Scientist: What is the target, and where is the site?

Colleague: It is DSZ28_01075, a UPF0235 protein from Gammaproteobacteria, or possibly one domain of it. The site is mostly helical, with neighbouring loops and a little strand. The structures and effects here all come from prediction, so real binding may differ.

Scientist: The target sequence is MTSLRIKVVPGASRSEIAGWLNDRLKVRVAAVPENGKANRAVEDLLSKALGISSRQVHITAGTQSPRKTVEIEGLSLLDIKNQLGANNT

The starting antibody Fv is VH: EVQLVQSGAEVKKPGDSLKISCKGSGYGQRSILVGWVRQKPGKGLEWMGIIAIYFSHARYSPSSLGQVSISVDKSISTAYLQWSSLKASDTAMYYCARYGFFYSRDYFTLVLDYWGQGTLVTVSS VL: QSVLTQPPSVSAAPGQKVTISCSGSNSDTGDLVISWYQQLPETAPKLLIYEYNQRPSGIPDRFSGSKSGTSATLGITGLQTGDEADYYCGTDDDKDNEDVFGTGTKVTVL

Here is the predicted structure of the unmutated complex.
Amino acid sequence: MTSLRIKVVPGASRSEIAGWLNDRLKVRVAAVPENGKANRAVEDLLSKALGISSRQVHITAGTQSPRKTVEIEGLSLLDIKNQLGANNT
Amino acid sequence: EVQLVQSGAEVKKPGDSLKISCKGSGYGQRSILVGWVRQKPGKGLEWMGIIAIYFSHARYSPSSLGQVSISVDKSISTAYLQWSSLKASDTAMYYCARYGFFYSRDYFTLVLDYWGQGTLVTVSS
Amino acid sequence: QSVLTQPPSVSAAPGQKVTISCSGSNSDTGDLVISWYQQLPETAPKLLIYEYNQRPSGIPDRFSGSKSGTSATLGITGLQTGDEADYYCGTDDDKDNEDVFGTGTKVTVL
Repeated sequence: MTSLRIKVVPGASRSEIAGWLNDRLKVRVAAVPENGKANRAVEDLLSKALGISSRQVHITAGTQSPRKTVEIEGLSLLDIKNQLGANNT
Repeated sequence: EVQLVQSGAEVKKPGDSLKISCKGSGYGQRSILVGWVRQKPGKGLEWMGIIAIYFSHARYSPSSLGQVSISVDKSISTAYLQWSSLKASDTAMYYCARYGFFYSRDYFTLVLDYWGQGTLVTVSS
Repeated sequence: QSVLTQPPSVSAAPGQKVTISCSGSNSDTGDLVISWYQQLPETAPKLLIYEYNQRPSGIPDRFSGSKSGTSATLGITGLQTGDEADYYCGTDDDKDNEDVFGTGTKVTVL
């Protein structure tokens, strides 16, 4: 299990990985922030971007906050950073 | 522009090992997912699996799991498809393709938007 | 496992219209997002339509797509001999990440 800190912007015009601020990944999702829709959209986006099953991605903290913690099975933090473009240059 | 260049055609015998390659260019510094698709002679397209360029964990279709290995060398942006022991039923055209991230207001989808030229693998006695 | 079912073949004369259906399996298919691929003879497949009805750059507008209920449809108007190919629908349904492509439809220009 690897803990990833994220910041979520719900209700965006489209879903996307918006880059890194230090060790926190910025994520935009089109889903609105109601009834867990944004949380499920974040898990779906991350699993697709990483090429892993949605069952390997779980929001475990900050479910009601734009600042969330995601637990990811089967990948190291280095793998996640490499795949998701940890440099902002 | 995105390009996927695959290794050349192979003629093999049952029991041989084989590793074919798919080298990508033109991606930039973005997340890159590569899929493998096979097409047996006279048949349709069959998805085999997916791998991210920057790590070695692959996902497989049920028919491919335990039959082939998908791997990557991230230093040269190259994905591989590998058999330890080929069967005659492995005779097929093998394509690699890149997943594009496509989304609108309502959807977020992965779509195979750039394809390699294919590698023909022929396995016969 | 989801199966995307297409007619095995359709045909028409040059200048006419053909349509190709793509239907999901026995399971709930309401969430599928459908793309279409063209495979000309002896070539790699090419993305033709994504998200039911969106054309990538370079695809002429005589290729169109639509959704009706749980089915998707590809339309080809002004049929040309160069359109003779196999056409596949596809989806990225990641419930166990199993299927991507429909059964395929051969378009024959008479």

I'll prefix heavy-chain residues with H: and light-chain residues with L:, numbering sequentially along each chain. Residues without a prefix are the target's.

Colleague: That starting design has no reliably predicted position on the target. It is our first baseline, meaning the best design so far.

Scientist: Take H:F55S, in CDR-H2. Stronger binder, weaker binder or no change?

Colleague: Stronger, by prediction. The Fv now settles onto the target, with the serine against D79 and a hydrogen bond to Q83 involving backbone. There are no trustworthy earlier contacts to compare, but the phenylalanine may be too bulky to let this loop approach. This mutant becomes the baseline.

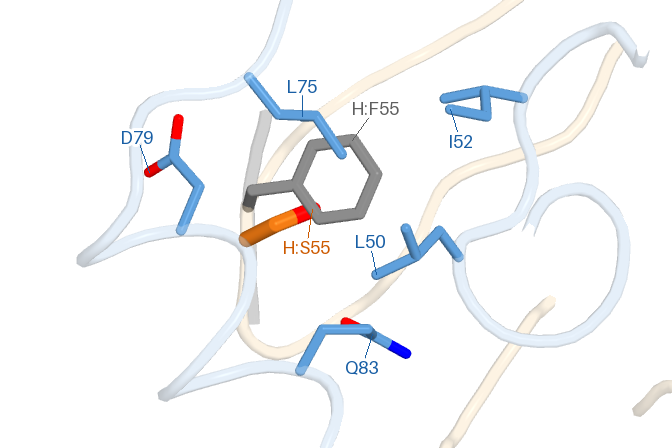
H:F55S near L75, D79 and Q83, with the old side chain gray, the new one orange and target residues blue. Only one of the repeated predictions is pictured each time, with dashes for its possible hydrogen bonds; a bond that most other predictions lack is treated as absent in the text.

Scientist: Does the mutant with H:R59M and H:L110E bind more tightly than the baseline?

Colleague: No, it is predicted to bind far less tightly. In the baseline, H:R59 in CDR-H2 hydrogen-bonds to the G51 backbone and rests on I52, while H:L110 in CDR-H3 lies against K48. The mutant has no dependable placement. Methionine cannot donate that bond, and glutamate, despite its opposite charge, may suit the lysine's hydrocarbon stem poorly. Either could be responsible, and neither is kept.

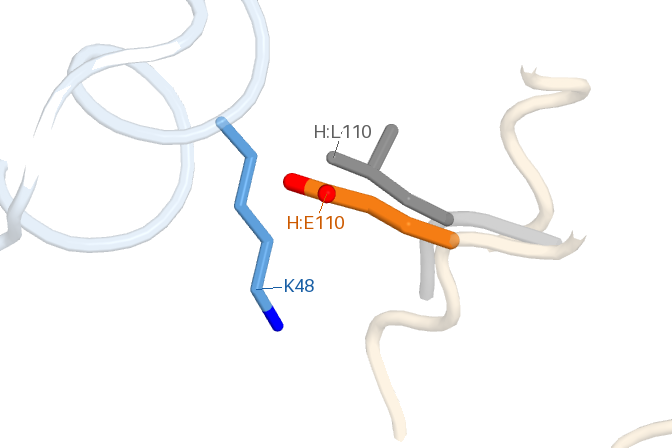
H:L110E beside K48, with the mutant laid onto the earlier design's pose.

Scientist: Do H:S55D and H:L110S together reduce affinity?

Colleague: Yes, predicted affinity falls sharply, and the binding position becomes uncertain. Aspartate would put a negative charge next to D79, where the serine sits. At H:110, serine gives up most of the nonpolar surface that leucine offers K48. Both are plausible causes, and the baseline stays.

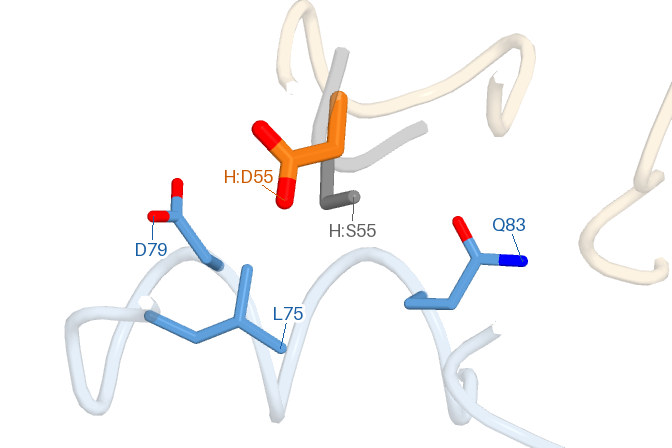
H:S55D near L75, D79 and Q83, with the mutant laid onto the earlier design's pose.

Scientist: Is H:F101I with H:F108I, both in CDR-H3, an upgrade or a downgrade?

Colleague: A predicted upgrade. H:I101 touches A49 as the phenylalanine does. H:I108 keeps the contacts with L45 and K48, including a backbone hydrogen bond to K48, and adds S15. H:Y103 also reaches L45 now. Smaller hydrophobic side chains may let the loop nestle against this helix, though the credit belongs to the pair. Both join the baseline.

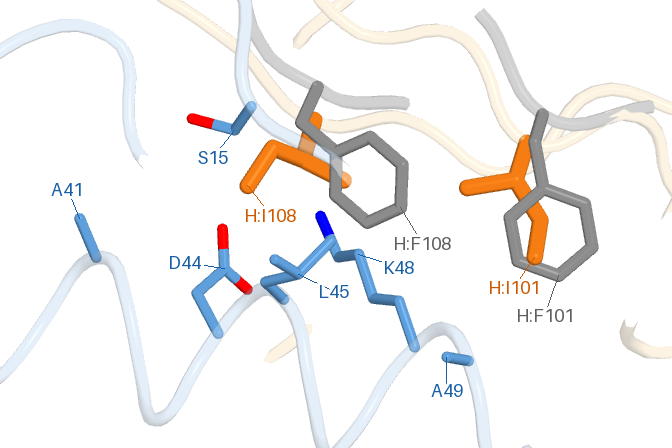
H:F101I and H:F108I near S15, L45, K48 and A49.

Scientist: With H:Y54D, does the Fv still hold on as well?

Colleague: No, its predicted hold is much poorer. The CDR-H2 tyrosine lies against N82, Q83 and N88, with a backbone hydrogen bond to Q83. With aspartate, no convincing complex forms. This change stands alone, so the position matters: a broad ring probably covers those amide side chains in a way a short, charged group cannot. The tyrosine stays.

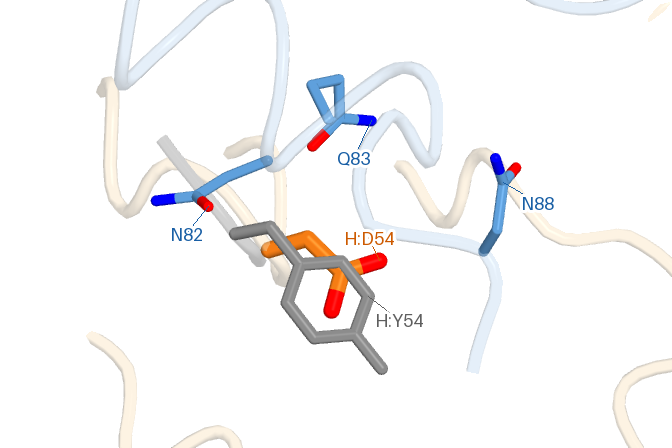
H:Y54D beside N82, Q83 and N88.

Scientist: Which way does binding move with H:I32N and H:L33N, in CDR-H1?

Colleague: Steeply downward in the prediction. H:I32 has a backbone hydrogen bond to Q83 and H:L33 rests on G51, but the mutant cannot be placed reliably. Glycine leaves a flat patch that leucine can cover, and asparagine may be too polar for that job. Losing these hydrophobic side chains might also unsettle the loop. We keep the baseline.

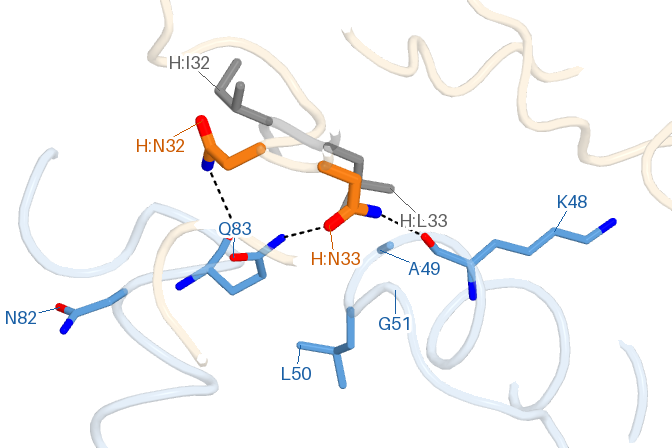
H:I32N and H:L33N near L50, G51 and Q83.

Scientist: How would you class H:L33N with H:Y54A: stronger, weaker or unchanged?

Colleague: A much weaker predicted binder, again without a settled position. It alters the leucine over G51 and strips away the ring beside N82, Q83 and N88. That fits a need for sizeable packing surfaces there, but doesn't show which loss matters more. Neither change goes forward.

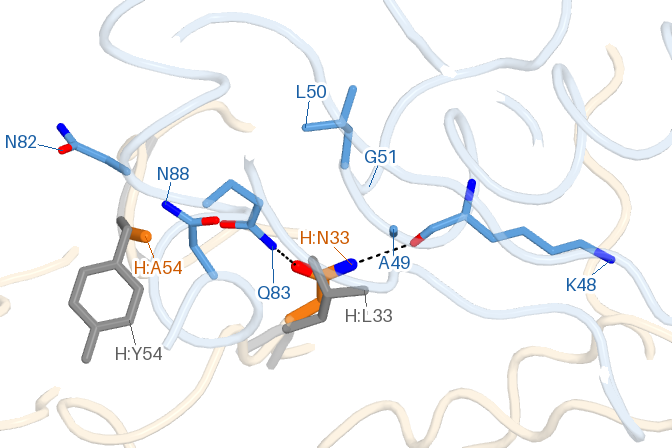
H:L33N and H:Y54A near G51, N82, Q83 and N88.

Scientist: In CDR-L3, do L:D94S and L:D99T give tighter binding than the baseline?

Colleague: Yes, tighter in the prediction. L:D94 only grazes K48, S53 and S54, and the serine just brushes S54. Position L:99 has no consistent target contact either way. The gain appears next door, where L:K95 forms hydrogen bonds involving backbone with S53 and S54, although H:S31 loses its bond to Q83. Removing these charges from an acidic loop may let it settle differently. Both changes enter the baseline.

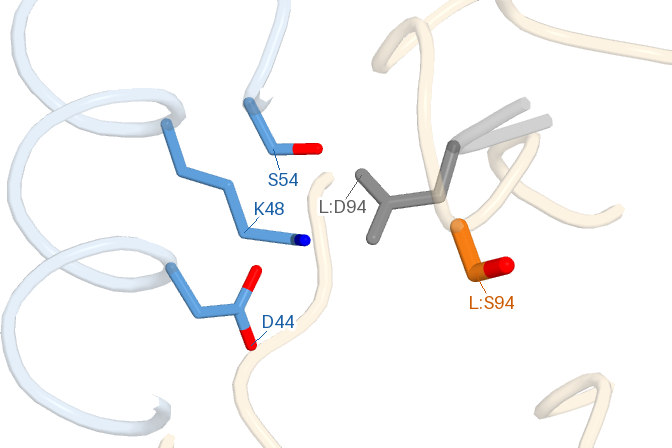
L:D94S near D44, K48 and S54.

Scientist: Does H:S55N with H:S104N cost affinity?

Colleague: Yes, predicted affinity drops a long way. H:N55 touches D79 and Q83 but lacks the backbone hydrogen bond to Q83 seen with serine. H:104, in CDR-H3, only skims A30 before and after, and H:S31 regains its bond to Q83. Asparagine may crowd H:55, but these modest shifts don't fully explain so large a drop. The baseline stands.

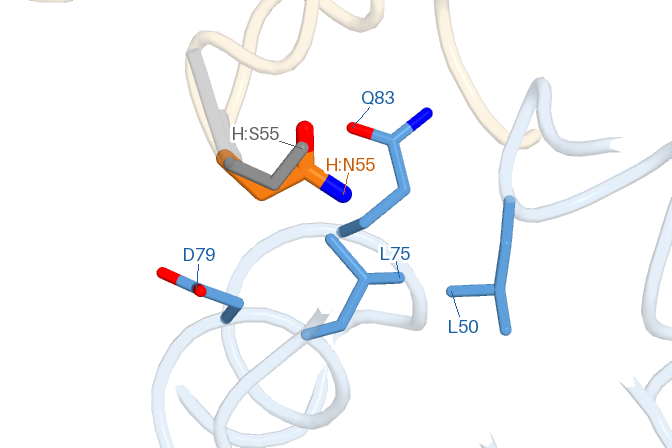
H:S55N near L50, L75, D79 and Q83.

Scientist: And H:L33D alone: upgrade or downgrade?

Colleague: A large predicted downgrade. The leucine's contact with G51 gives way to a complex too uncertain to interpret. Burying a carboxylate against that uncharged patch would probably be costly. This isolates H:33 and agrees with the asparagine mutants, suggesting that the position needs a nonpolar side chain. Leucine stays.

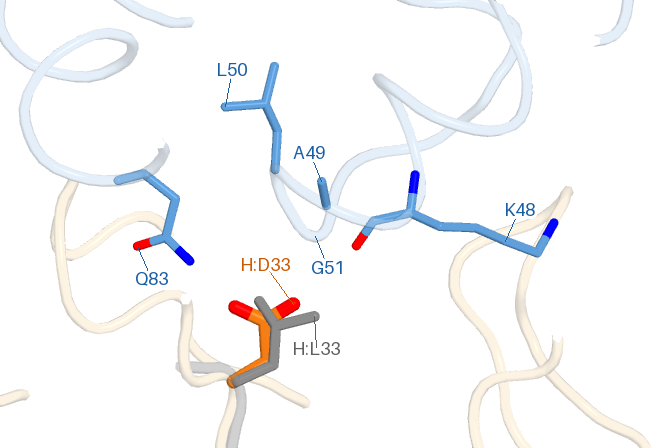
H:L33D near A49, L50 and G51, with the mutant laid onto the earlier design's pose.

Scientist: Does the mutant with H:Y103M and H:I108Y keep its grip?

Colleague: No, it is expected to hold on less well. H:Y103 lies against S15, E16 and L45, whereas methionine touches A30 instead. H:Y108 keeps the isoleucine's contacts with S15, L45 and K48, adds A41 and D44, and forms a hydrogen bond to S15 and a backbone one to K48. H:I101 also reaches K48. Those additions may not repay losing the ring at H:103, or a ring may fit H:108 less comfortably. The baseline is unchanged.

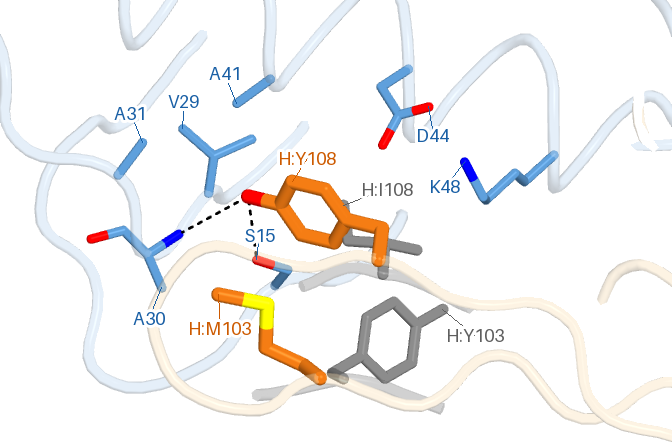
H:Y103M and H:I108Y near S15, A30, A41, D44 and K48.

Scientist: What direction does binding take with H:A52I and L:D96I?

Colleague: Far downward, by prediction, with no credible docking left. H:A52 in CDR-H2 sits against Q83, where isoleucine may not have room. L:D96 in CDR-L3 hydrogen-bonds to S53 and forms a salt bridge with R55, and an isoleucine side chain can do neither. The causes can't be separated, and both changes are dropped.

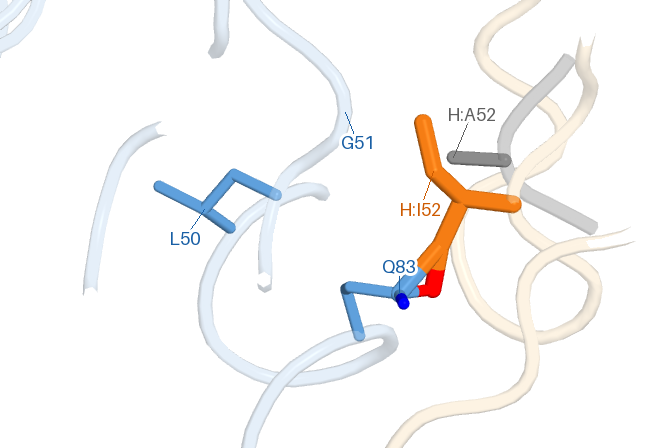
H:A52I near L50, G51 and Q83.

Scientist: Is L:K95W with L:D96Q a stronger binder, a weaker one or the same?

Colleague: Much weaker, as modelled. Tryptophan removes the like-charge pairing of L:K95 with R55 and still lies against that arginine. It has backbone hydrogen bonds to S53 and R55, but those to S54 go. L:Q96 hardly reaches R55, losing the salt bridge and the S53 bond. Nearby, L:N97 trades its bonds to S47 and K48 for packing against I52 and S53, while H:I108 picks up a backbone bond to K48. The lost polar network probably outweighs the gains, so we stay with the baseline.

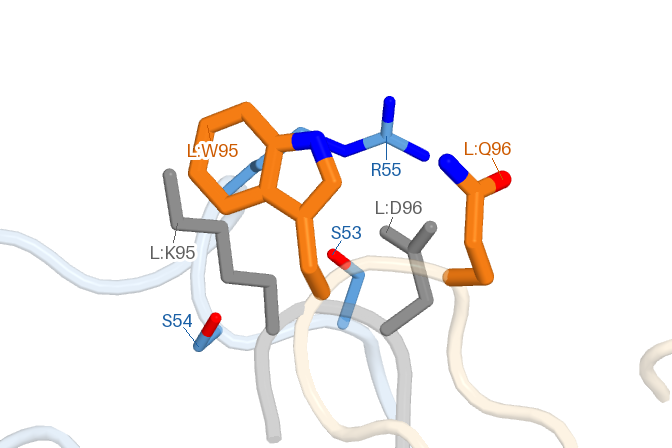
L:K95W and L:D96Q beside S53, S54 and R55.

Scientist: Do H:Y54H and H:S55Y tighten binding?

Colleague: No, predicted binding is far looser. H:H54 keeps N82 and touches Q83, while H:Y55 reaches L75, D79 and Q83 and hydrogen-bonds to the L50 backbone. But both positions lose their backbone hydrogen bonds to Q83, as does H:I32. H:A52 also comes off Q83, and H:H57 off L75. A large ring at H:55 may wedge the loop away, though the histidine could contribute. Neither is retained.

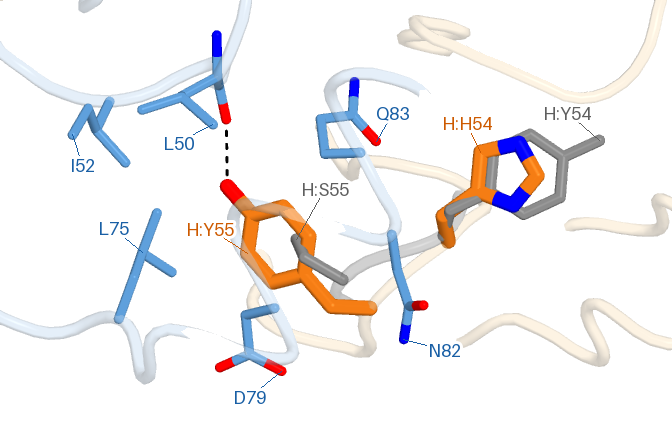
H:Y54H and H:S55Y near L50, L75, D79, N82 and Q83.

Scientist: Do L:K95D and L:N97D lower affinity?

Colleague: Yes, predicted affinity plunges, and the complex is no longer well defined. In the baseline, L:K95 bonds with S53 and S54 and rests on R55. L:N97 lies against K48 and hydrogen-bonds to S47, K48 and the I52 backbone. Acids look attractive near R55 and K48, but aspartate lacks lysine's long stem and asparagine's donor group. Flanking L:D96 with more negative charge may also distort the loop. The baseline stays.

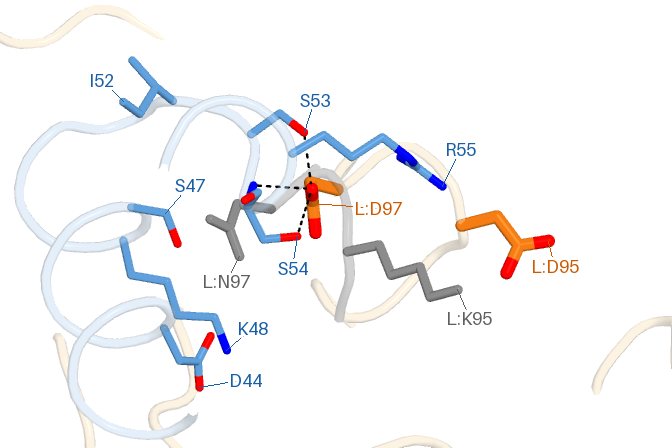
L:K95D and L:N97D near S47, K48, I52, S53, S54 and R55.

Scientist: Which design is best overall?

Colleague: The one carrying H:F55S, H:F101I, H:F108I, L:D94S and L:D99T. It is predicted to bind far better than the start, with moderate confidence in its interface.

Its sequence is VH: EVQLVQSGAEVKKPGDSLKISCKGSGYGQRSILVGWVRQKPGKGLEWMGIIAIYSSHARYSPSSLGQVSISVDKSISTAYLQWSSLKASDTAMYYCARYGIFYSRDYITLVLDYWGQGTLVTVSS VL: QSVLTQPPSVSAAPGQKVTISCSGSNSDTGDLVISWYQQLPETAPKLLIYEYNQRPSGIPDRFSGSKSGTSATLGITGLQTGDEADYYCGTDDSKDNETVFGTGTKVTVL

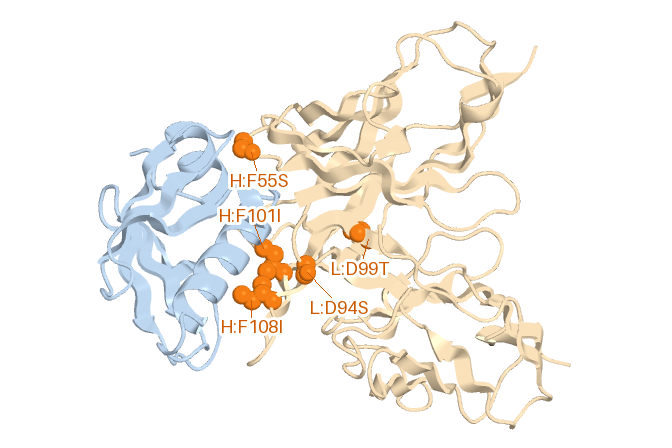
The final complex, with the target pale blue, the binder pale orange and side chains that differ from the start as orange spheres.

Scientist: So what does this target want from a binder?

Colleague: Around D79, N82 and Q83, the predictions favor a small serine at H:55 and tyrosine at H:54, with H:I32 and H:A52 also meeting Q83. They favor leucine at H:33 over G51, with H:R59 beside I52. Along L45, K48 and A49, they favor aliphatic side chains at H:101, H:108 and H:110, with tyrosine at H:103 reaching S15 and E16.

The light chain supplies a polar grip: L:D92 pairs with K48, L:D96 with R55, and L:K95 and L:N97 hydrogen-bond to the stretch from S47 to S54. Neutral residues are favored at L:94 and L:99.

The predictions argue against acids at H:33 and H:54, which have the clearest evidence. More tentatively, since paired changes share the blame, they disfavor bulk at H:55, polar replacements at H:110, losing the acid at L:96 and adding acids on either side of it.